# Fitting an antibody to the helices of an ANTAR domain protein

A helical surface that mixes hydrophobic side chains with charged ones poses a double problem: a binder must cover the nonpolar parts while giving polar groups partners to replace the water they lose. Here the surface belongs to an ANTAR domain-containing protein from Actinomycetes, and the binder is an antibody Fv.

Target sequence: MGTSSELNGVLSERHVIAIAVGMLMQRCKLRRIDATRRLTQVATVSKVSMFDAASLLIDTHPRPLRPEYN

Starting design: VH: QVQLVQSGAEVKKPGASVKVSCKGSGYTFTDDYMHWVRQAPGQRLEWIGEIDPGDGSTRYNQKFKGRVTLTVDISASTAYMELSSLRSEDTAVYYCARYFLLRGAFDIWGQGTLVTVSS VL: DVVMTQSPLSLPVTPGEPASISCRSSQSLKSKNGNNKLNWYLQKPGQSPQLLIYGGKHLFSGVPDRFSGSGSGTDFTLKISRVEAEDVGVYYCMQNLHLPWTFGQGTKVEIK

A model of the two together, with the target as the first chain:
Amino acid sequence: MGTSSELNGVLSERHVIAIAVGMLMQRCKLRRIDATRRLTQVATVSKVSMFDAASLLIDTHPRPLRPEYN
Amino acid sequence: QVQLVQSGAEVKKPGASVKVSCKGSGYTFTDDYMHWVRQAPGQRLEWIGEIDPGDGSTRYNQKFKGRVTLTVDISASTAYMELSSLRSEDTAVYYCARYFLLRGAFDIWGQGTLVTVSS
Amino acid sequence: DVVMTQSPLSLPVTPGEPASISCRSSQSLKSKNGNNKLNWYLQKPGQSPQLLIYGGKHLFSGVPDRFSGSGSGTDFTLKISRVEAEDVGVYYCMQNLHLPWTFGQGTKVEIK
Repeated sequence: MGTSSELNGVLSERHVIAIAVGMLMQRCKLRRIDATRRLTQVATVSKVSMFDAASLLIDTHPRPLRPEYN
Repeated sequence: QVQLVQSGAEVKKPGASVKVSCKGSGYTFTDDYMHWVRQAPGQRLEWIGEIDPGDGSTRYNQKFKGRVTLTVDISASTAYMELSSLRSEDTAVYYCARYFLLRGAFDIWGQGTLVTVSS
Repeated sequence: DVVMTQSPLSLPVTPGEPASISCRSSQSLKSKNGNNKLNWYLQKPGQSPQLLIYGGKHLFSGVPDRFSGSGSGTDFTLKISRVEAEDVGVYYCMQNLHLPWTFGQGTKVEIK
């Protein structure tokens, strides 16, 4: 059986960005707009997309998050 | 300016304990994890462990299990590393380093604290 | 523990020459999301380490663009296009995917 269905359970780009923003909101006690600005600033300085910046933040978190758990 | 400033050099005898402090300034202390890394003379850097200043949770390199304790004082924006049952091979420079979650790297390091263990 | 192996361990260079440092890991450093958890640090004589490259290839703020990082999985390279006198010191790769986090042996870059 193919494994591509399990990989397609990976979140959409918009959802990944939202998870990363939520992580920043929770950890840094920020409003959504301020957390979004912080992620945008890092993406701009790093010359990557919002999705790439969000993906990296999720990877560096000590424990992976999933939508149903948060 | 984001800074980590560590306590001064220590000379200890085998069997003693040492507690090194690391004061952060110029950033929100609880935003990022604090890590500790050491470097013995002529040796590579060695990761000791991490602490989340937000809730005090820790992860340790198993090499140091039972001998190292990481703590924070949030009100003083200060992290501490205590290493007990010191041996001569614990002689090293001990660094604190901020792990910047948005980049996944140690972007700010303390100046280092030399701990010398000799009889 | 993941073993990080750097090559060469000593790298004498003439100013203006390129330099290349290899770092190999005993396990893949690629996360489930495809990001490489590999950083490069420079420790200049008498100083604390400083960040150069994170995520295998991303240049840290304020680091000159003569530095670049490449590679994926288990094989990574740091390049300096034109070495300057201020670039002398010991270069370390570090992995932050597998506990405990581990460093390479270091590559001492010096002017010959």

Binder residues are marked HC (heavy chain) or LC (light chain), and unmarked residues belong to the target. Numbering is sequential along each chain. All structures and outcomes are computed predictions of the interface, not measurements. Each trial mutates the incumbent, the best design so far, and is compared with it.

## Trial 1: HC Y33F + LC Y54V

HC Y33, in CDR-H1, lies against R27 and P62, while framework residue LC Y54 covers L56 and hydrogen-bonds to S46. The pair ranks about level with the starting design, which stays the incumbent.

HC F33 meets R27, H61 and R63, and LC V54 only grazes L56. New contacts elsewhere, including a bond from HC R103 to S46, may offset the loss.

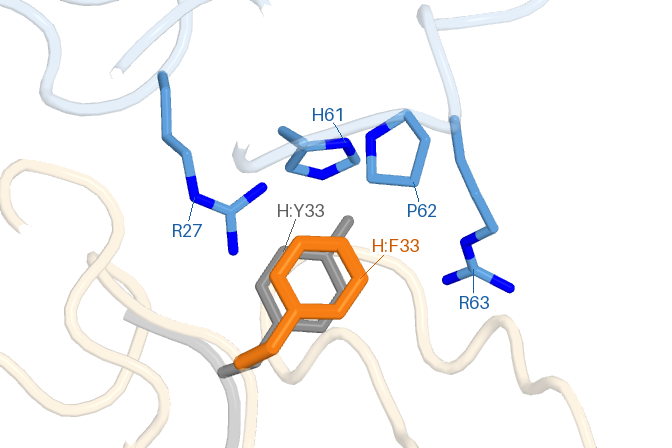
HC Y33F near R27, H61, P62 and R63, with the old side chain gray, the new one orange and target residues blue. Dashes in these pictures mark polar contacts in a single prediction; the text goes by what most predictions agree on, which may be fewer bonds.

## Trial 2: HC T30L + HC D31N + LC N33D

In CDR-H1, HC T30 and HC D31 make backbone hydrogen bonds to R27, and the aspartate also touches C28 and forms a salt bridge with R38. LC N33, in CDR-L1, bonds to D59. The calculation strongly disfavors the combination.

No reliable binding geometry emerges, so there are no new contacts to read. Plausibly, removing the charge opposite R38 and adding a carboxylate beside D59 both hurt.

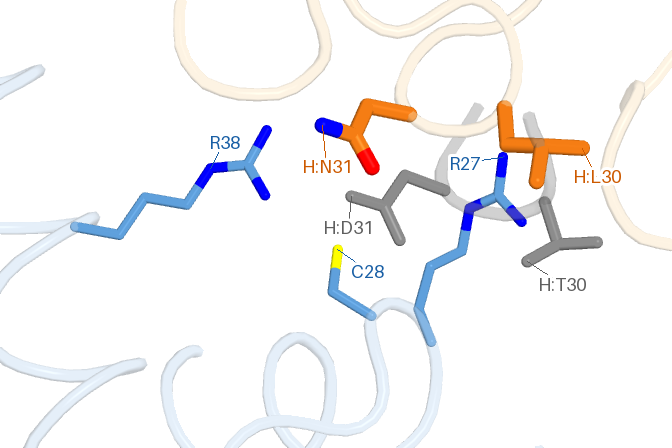
HC T30L + HC D31N beside R27, C28 and R38.

## Trial 3: HC L102F + LC N33L

HC L102, in CDR-H3, sits among L24, V42 and L57, while LC N33 bonds to D59. This variant ranks better and becomes the incumbent.

HC F102 keeps the leucine's partners and reaches R38. LC L33 trades its hydrogen bond for packing along S55, I58 and D59, and HC G104 gains a backbone bond to T60. Fuller nonpolar coverage probably helps, though the credit cannot be divided between the mutations.

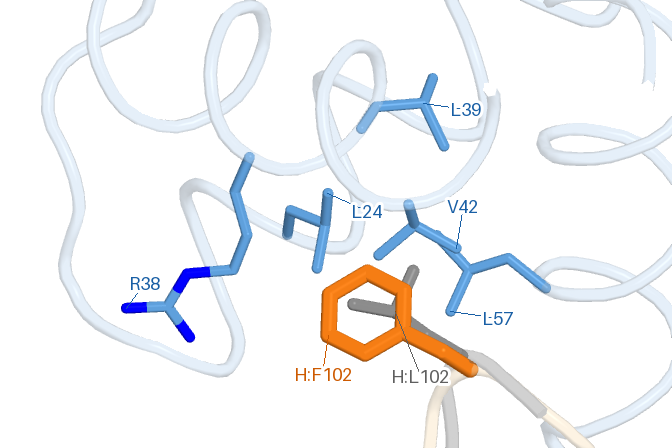
HC L102F among L24, R38, L39, V42 and L57.

## Trial 4: LC H58F

LC H58, in CDR-L2, makes only glancing contact with V48. Phenylalanine here outperforms the incumbent in silico and is carried forward.

The new ring rests on V48 and L56, and HC F102 now also reaches L39. This gain belongs to a single mutation, probably because a nonpolar ring suits valine and leucine neighbors better than a polar imidazole does.

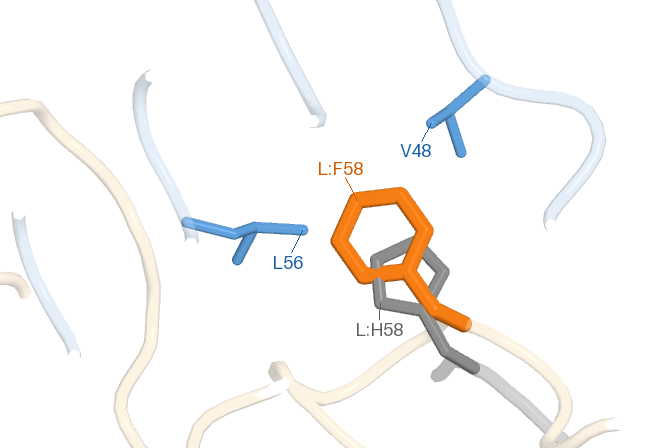
LC H58F next to V48 and L56.

## Trial 5: HC G54Q + HC R103T + LC L99R

HC G54 in CDR-H2 and LC L99 in CDR-L3 have no consistent target partner, while HC R103 in CDR-H3 bonds to S46. The calculation favors the set, making it the incumbent.

HC Q54 lies along R27 and bonds to its backbone, and HC Y33 gains a bond to R27 too. HC T103 just brushes T60, LC R99 makes no lasting contact, and LC K37 loses its bond to the D59 backbone. Better engagement of R27 is a likely explanation, but no mutation is tested alone.

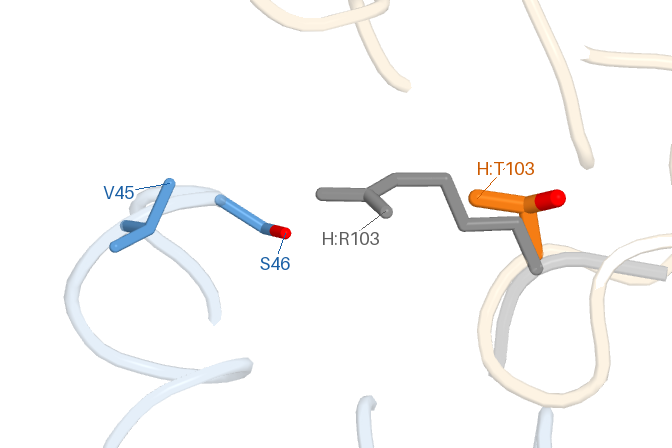
HC R103T near V45 and S46.

## Trial 6: HC Y33W + HC F102I

HC Y33 bonds to R27 and touches P62, while HC F102 occupies the patch formed by L24, R38, L39, V42 and L57. The variant is expected to be a weaker binder and is dropped.

HC W33 contacts R27, H61 and P62 without the hydrogen bond. HC I102 keeps all the phenylalanine's neighbors, so the contacts explain little there. A branched side chain may fit less closely than a flat ring, or the bulky tryptophan may be responsible.

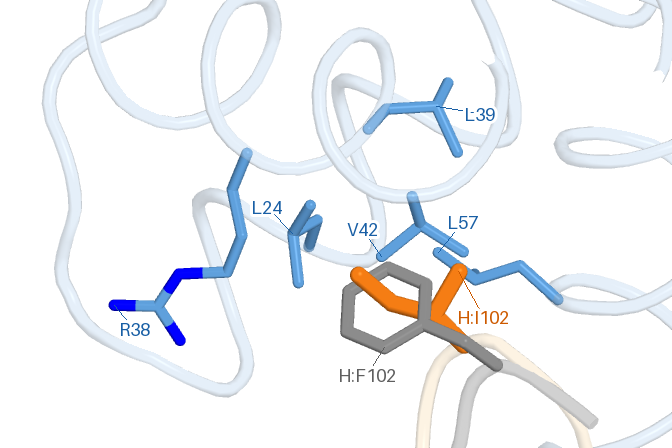
HC F102I among L24, R38, L39, V42 and L57.

## Trial 7: HC Q54Y + LC F58N

HC Q54 bonds to the R27 backbone, and LC F58 covers V48, D52 and L56. The pair ranks worse, so the incumbent stands.

HC Y54 still leans on R27 but makes no hydrogen bond, and LC N58 scarcely reaches V48. Either loss could matter, and the second agrees with trial 4, where a nonpolar ring is preferred to a polar side chain.

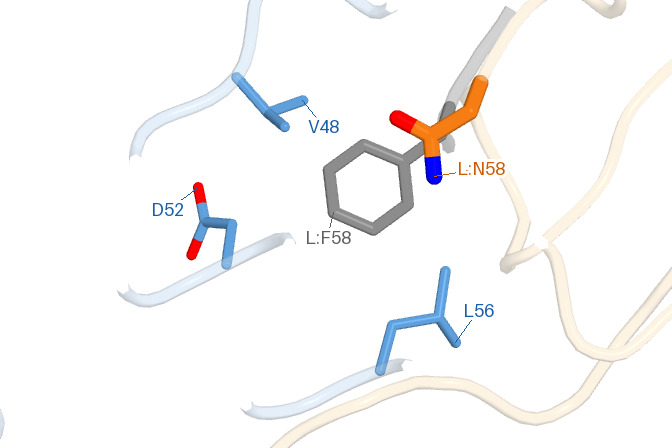
LC F58N beside V48, D52 and L56.

## Trial 8: HC F102M + HC T103L

HC F102 fills the patch around V42, and its neighbor HC T103 skims T60. This pair underperforms in silico and is set aside.

HC M102 keeps the hydrophobic partners but loses R38, while HC L103 makes only marginal contact with V42, S46 and T60. HC L101 also leaves L57. Flexible methionine may support the loop less well than a rigid ring, with little compensation from the added leucine.

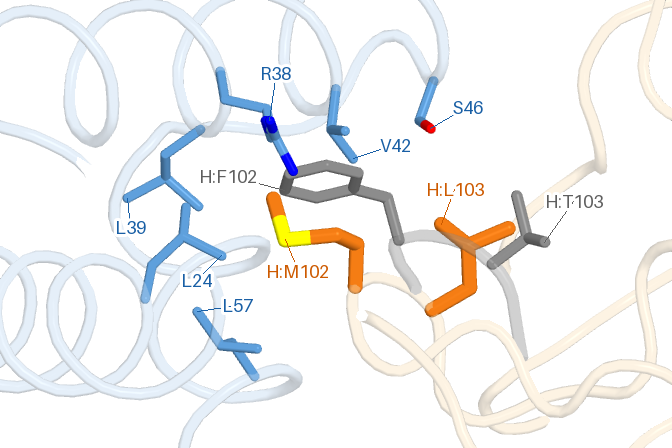
HC F102M + HC T103L with L24, R38, L39, V42, S46 and L57.

## Trial 9: LC S31D + LC Y54G

LC S31, in CDR-L1, hydrogen-bonds to D59, and LC Y54 rests against L56. The result ranks far worse and is discarded.

LC D31 puts a negative charge close to D59, LC G54 loses touch with the target, and the binder shifts, drawing HC F102 off L39 and L57. Charge repulsion is a likely cause, echoing trial 2. Glycine may add to the damage by removing even the small side chain tolerated in trial 1.

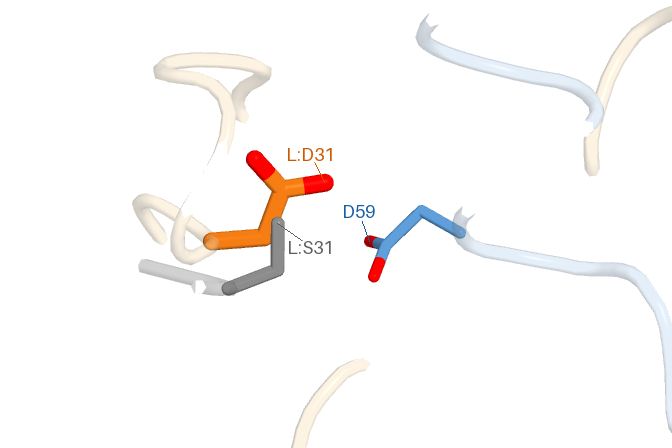
LC S31D next to D59.

## Trial 10: HC Q54N + HC F102M + HC T103L

The mutations of trial 8, at the residues facing the V42 patch and T60, return with a shortening of HC Q54, which bonds to the R27 backbone. The calculation disfavors this set, and the incumbent is kept.

HC M102 and HC L103 behave as before, and HC G104 loses its bond to T60. HC N54 hardly reaches R27, suggesting that the amide needs glutamine's length. Its own cost is unclear, since the other mutations already rank worse without it.

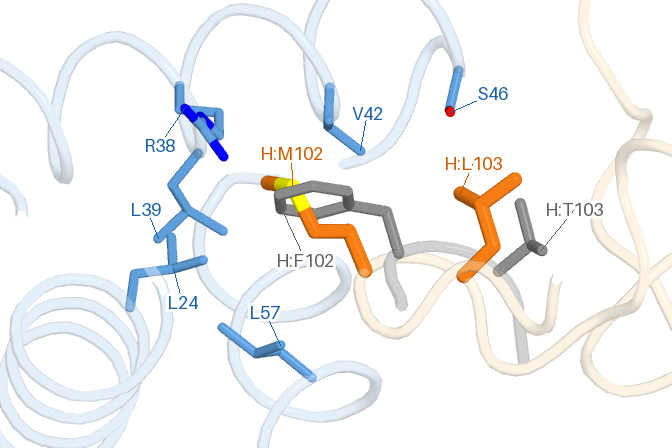
HC F102M + HC T103L near L24, R38, L39, V42, S46 and L57.

## Trial 11: HC M34I + HC F102S

HC M34, in CDR-H1, has no regular target contact, whereas HC F102 spans L24, R38, L39, V42 and L57. The variant is expected to be a much weaker binder and is not kept.

HC S102 retains only V42, and HC I34 stays out of the interface. Leaving the hydrophobic patch largely uncovered is the probable cause, although an internal effect of HC M34I cannot be excluded.

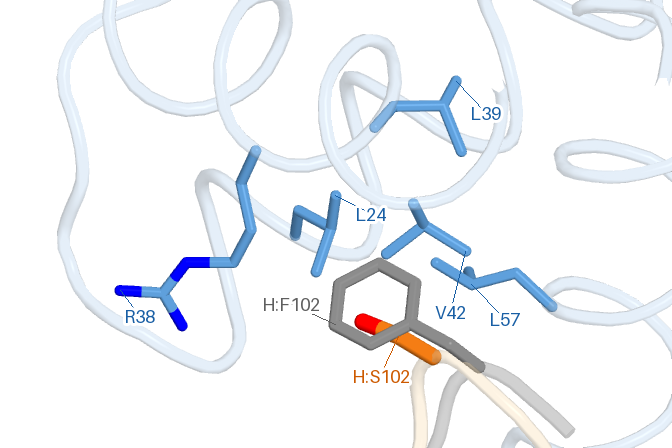
HC F102S among L24, R38, L39, V42 and L57.

## Trial 12: HC Y99S

HC Y99, in CDR-H3, sits against T60. Serine here underperforms by a wide margin in silico, so the tyrosine stays.

HC S99 no longer reaches the target, and the binder repositions. HC L101 loses its backbone bond to T60, while HC F102 moves from R38 toward M23 and R27. The tyrosine seems to brace the loop, a larger role than its modest direct contact suggests.

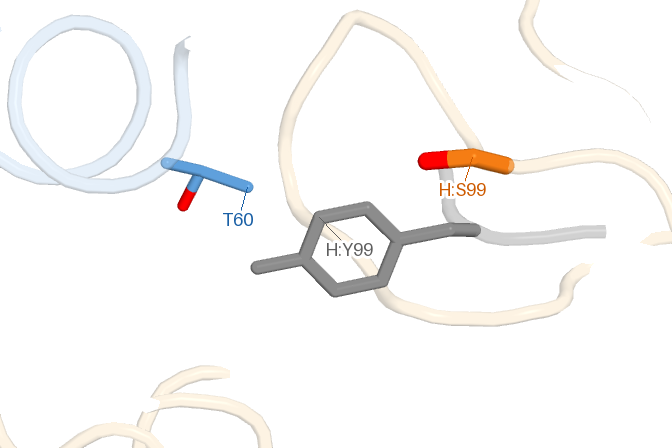
HC Y99S beside T60.

## Trial 13: HC F102M + LC S31T + LC L97F

HC F102 covers the V42 patch, LC S31 bonds to D59, and LC L97, in CDR-L3, has no stable target partner. The combination ranks worse, leaving the incumbent unchanged.

LC T31 preserves the bond, LC F97 gains no partner, and HC M102 keeps the ring's neighbors. However, HC L101 loses L57 and HC G104 loses its bond to T60. The methionine is a reasonable suspect, being shared with trials 8 and 10, but it is not isolated.

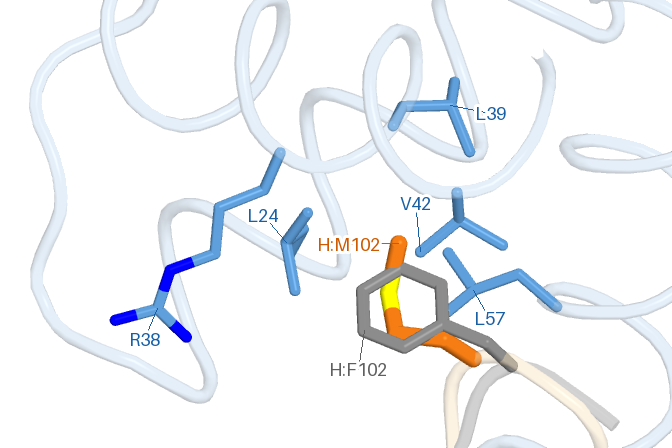
HC F102M among L24, R38, L39, V42 and L57.

## Trial 14: LC S31T + LC K32N

LC S31 offers its hydroxyl to D59, while the adjacent LC K32 makes no persistent target contact. The calculation favors the pair, which becomes the incumbent.

LC T31 both bonds to and presses against D59, and LC K37 regains its bond to that residue's backbone. Threonine's methyl group may add packing while its hydroxyl keeps serine's role. LC N32 has no direct partner but could influence the loop's shape.

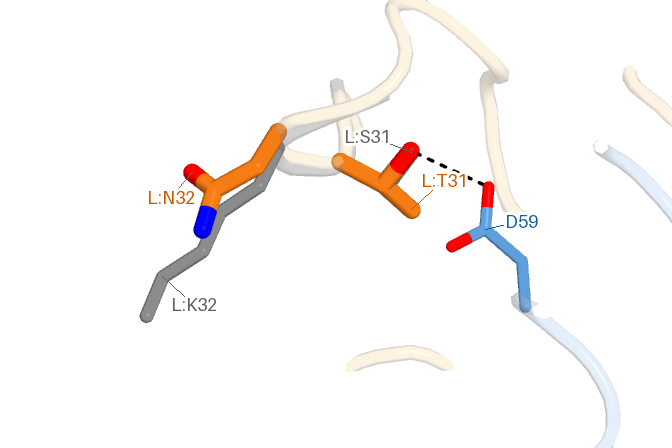
LC S31T + LC K32N near D59.

## Trial 15: HC Y33F + HC T103D

HC Y33 now bonds to R27 and H61 and touches P62, while HC T103 brushes T60. The calculation finds little difference, and the incumbent remains.

HC F33 lies against R27 and H61, HC D103 stays at the fringe of T60, and HC Q54 gains another bond to R27. As in trial 1, the tyrosine hydroxyl appears dispensable, perhaps because other contacts compensate.

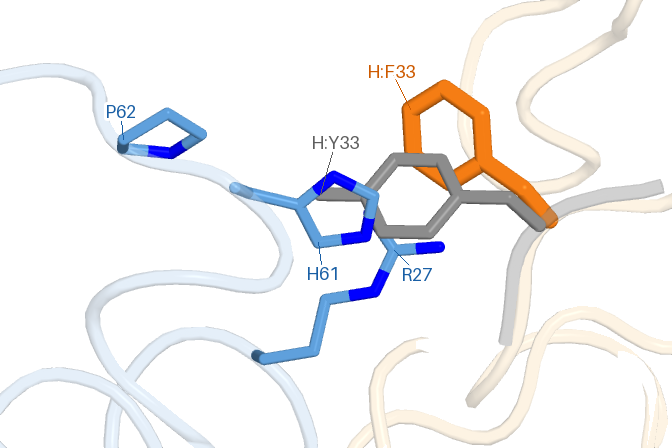
HC Y33F beside R27, H61 and P62.

## Trial 16: HC L101F

HC L101, in CDR-H3, touches R27 and L57 and makes a backbone bond to T60. Phenylalanine ranks about the same and is not adopted.

The ring keeps those interactions and adds M23, L24 and H61, but HC Y33 loses its R27 bond and P62 contact, and LC N35 leaves L56. The local gains and surrounding losses may simply cancel.

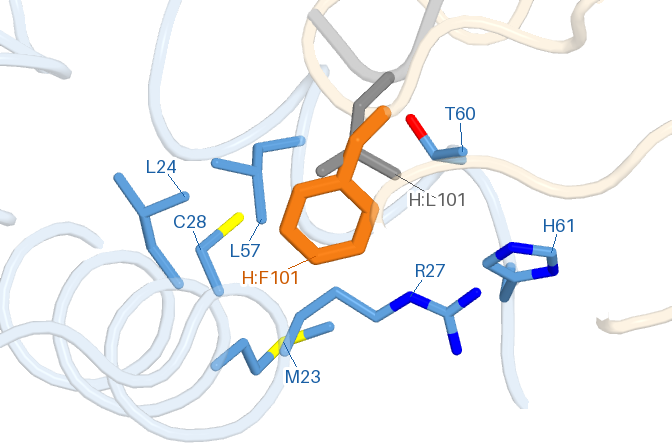
HC L101F with M23, L24, R27, C28, L57, T60 and H61.

## The resulting design and what the target wants

The best design overall comes from trial 14 and ranks far better than the start, with a confidently predicted interface. It carries HC G54Q + HC L102F + HC R103T + LC S31T + LC K32N + LC N33L + LC H58F + LC L99R.

Final design: VH: QVQLVQSGAEVKKPGASVKVSCKGSGYTFTDDYMHWVRQAPGQRLEWIGEIDPQDGSTRYNQKFKGRVTLTVDISASTAYMELSSLRSEDTAVYYCARYFLFTGAFDIWGQGTLVTVSS VL: DVVMTQSPLSLPVTPGEPASISCRSSQSLKTNLGNNKLNWYLQKPGQSPQLLIYGGKFLFSGVPDRFSGSGSGTDFTLKISRVEAEDVGVYYCMQNLHRPWTFGQGTKVEIK

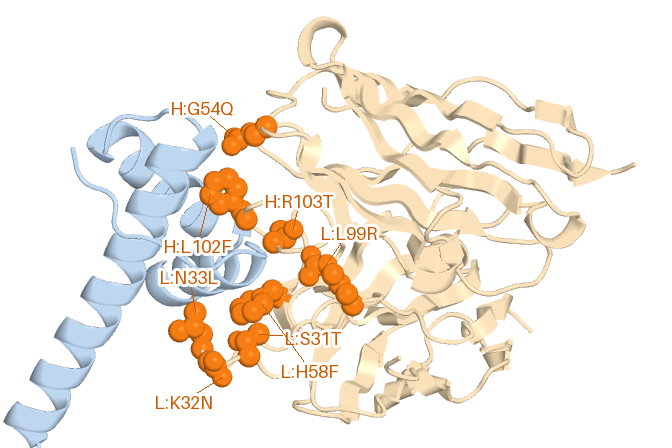
The final complex, with the target pale blue, the binder pale orange and side chains that differ from the start as orange spheres.

The predictions favor aromatic rings on the nonpolar surfaces: HC F102 over L24, L39, V42 and L57, and LC F58 over V48 and L56, with HC Y99 against T60. Single mutations support LC F58 and HC Y99, whereas the case for HC F102 rests on a consistent pattern across combinations.

Around these rings, the favored designs give polar groups partners. HC D31 and HC D52 pair with R38 and R27 respectively, HC Q54 reaches the R27 backbone, and CDR-H3 makes backbone bonds to T60. D59 takes neutral hydrogen-bond donors, LC T31 and LC N35, with nonpolar LC L33 alongside.

Phenylalanine is tolerated at HC 33 and HC 101 without clear benefit. The predictions argue against acidic side chains near D59, polar ones at LC 58, and smaller replacements for the rings at HC 99 and HC 102, especially serine.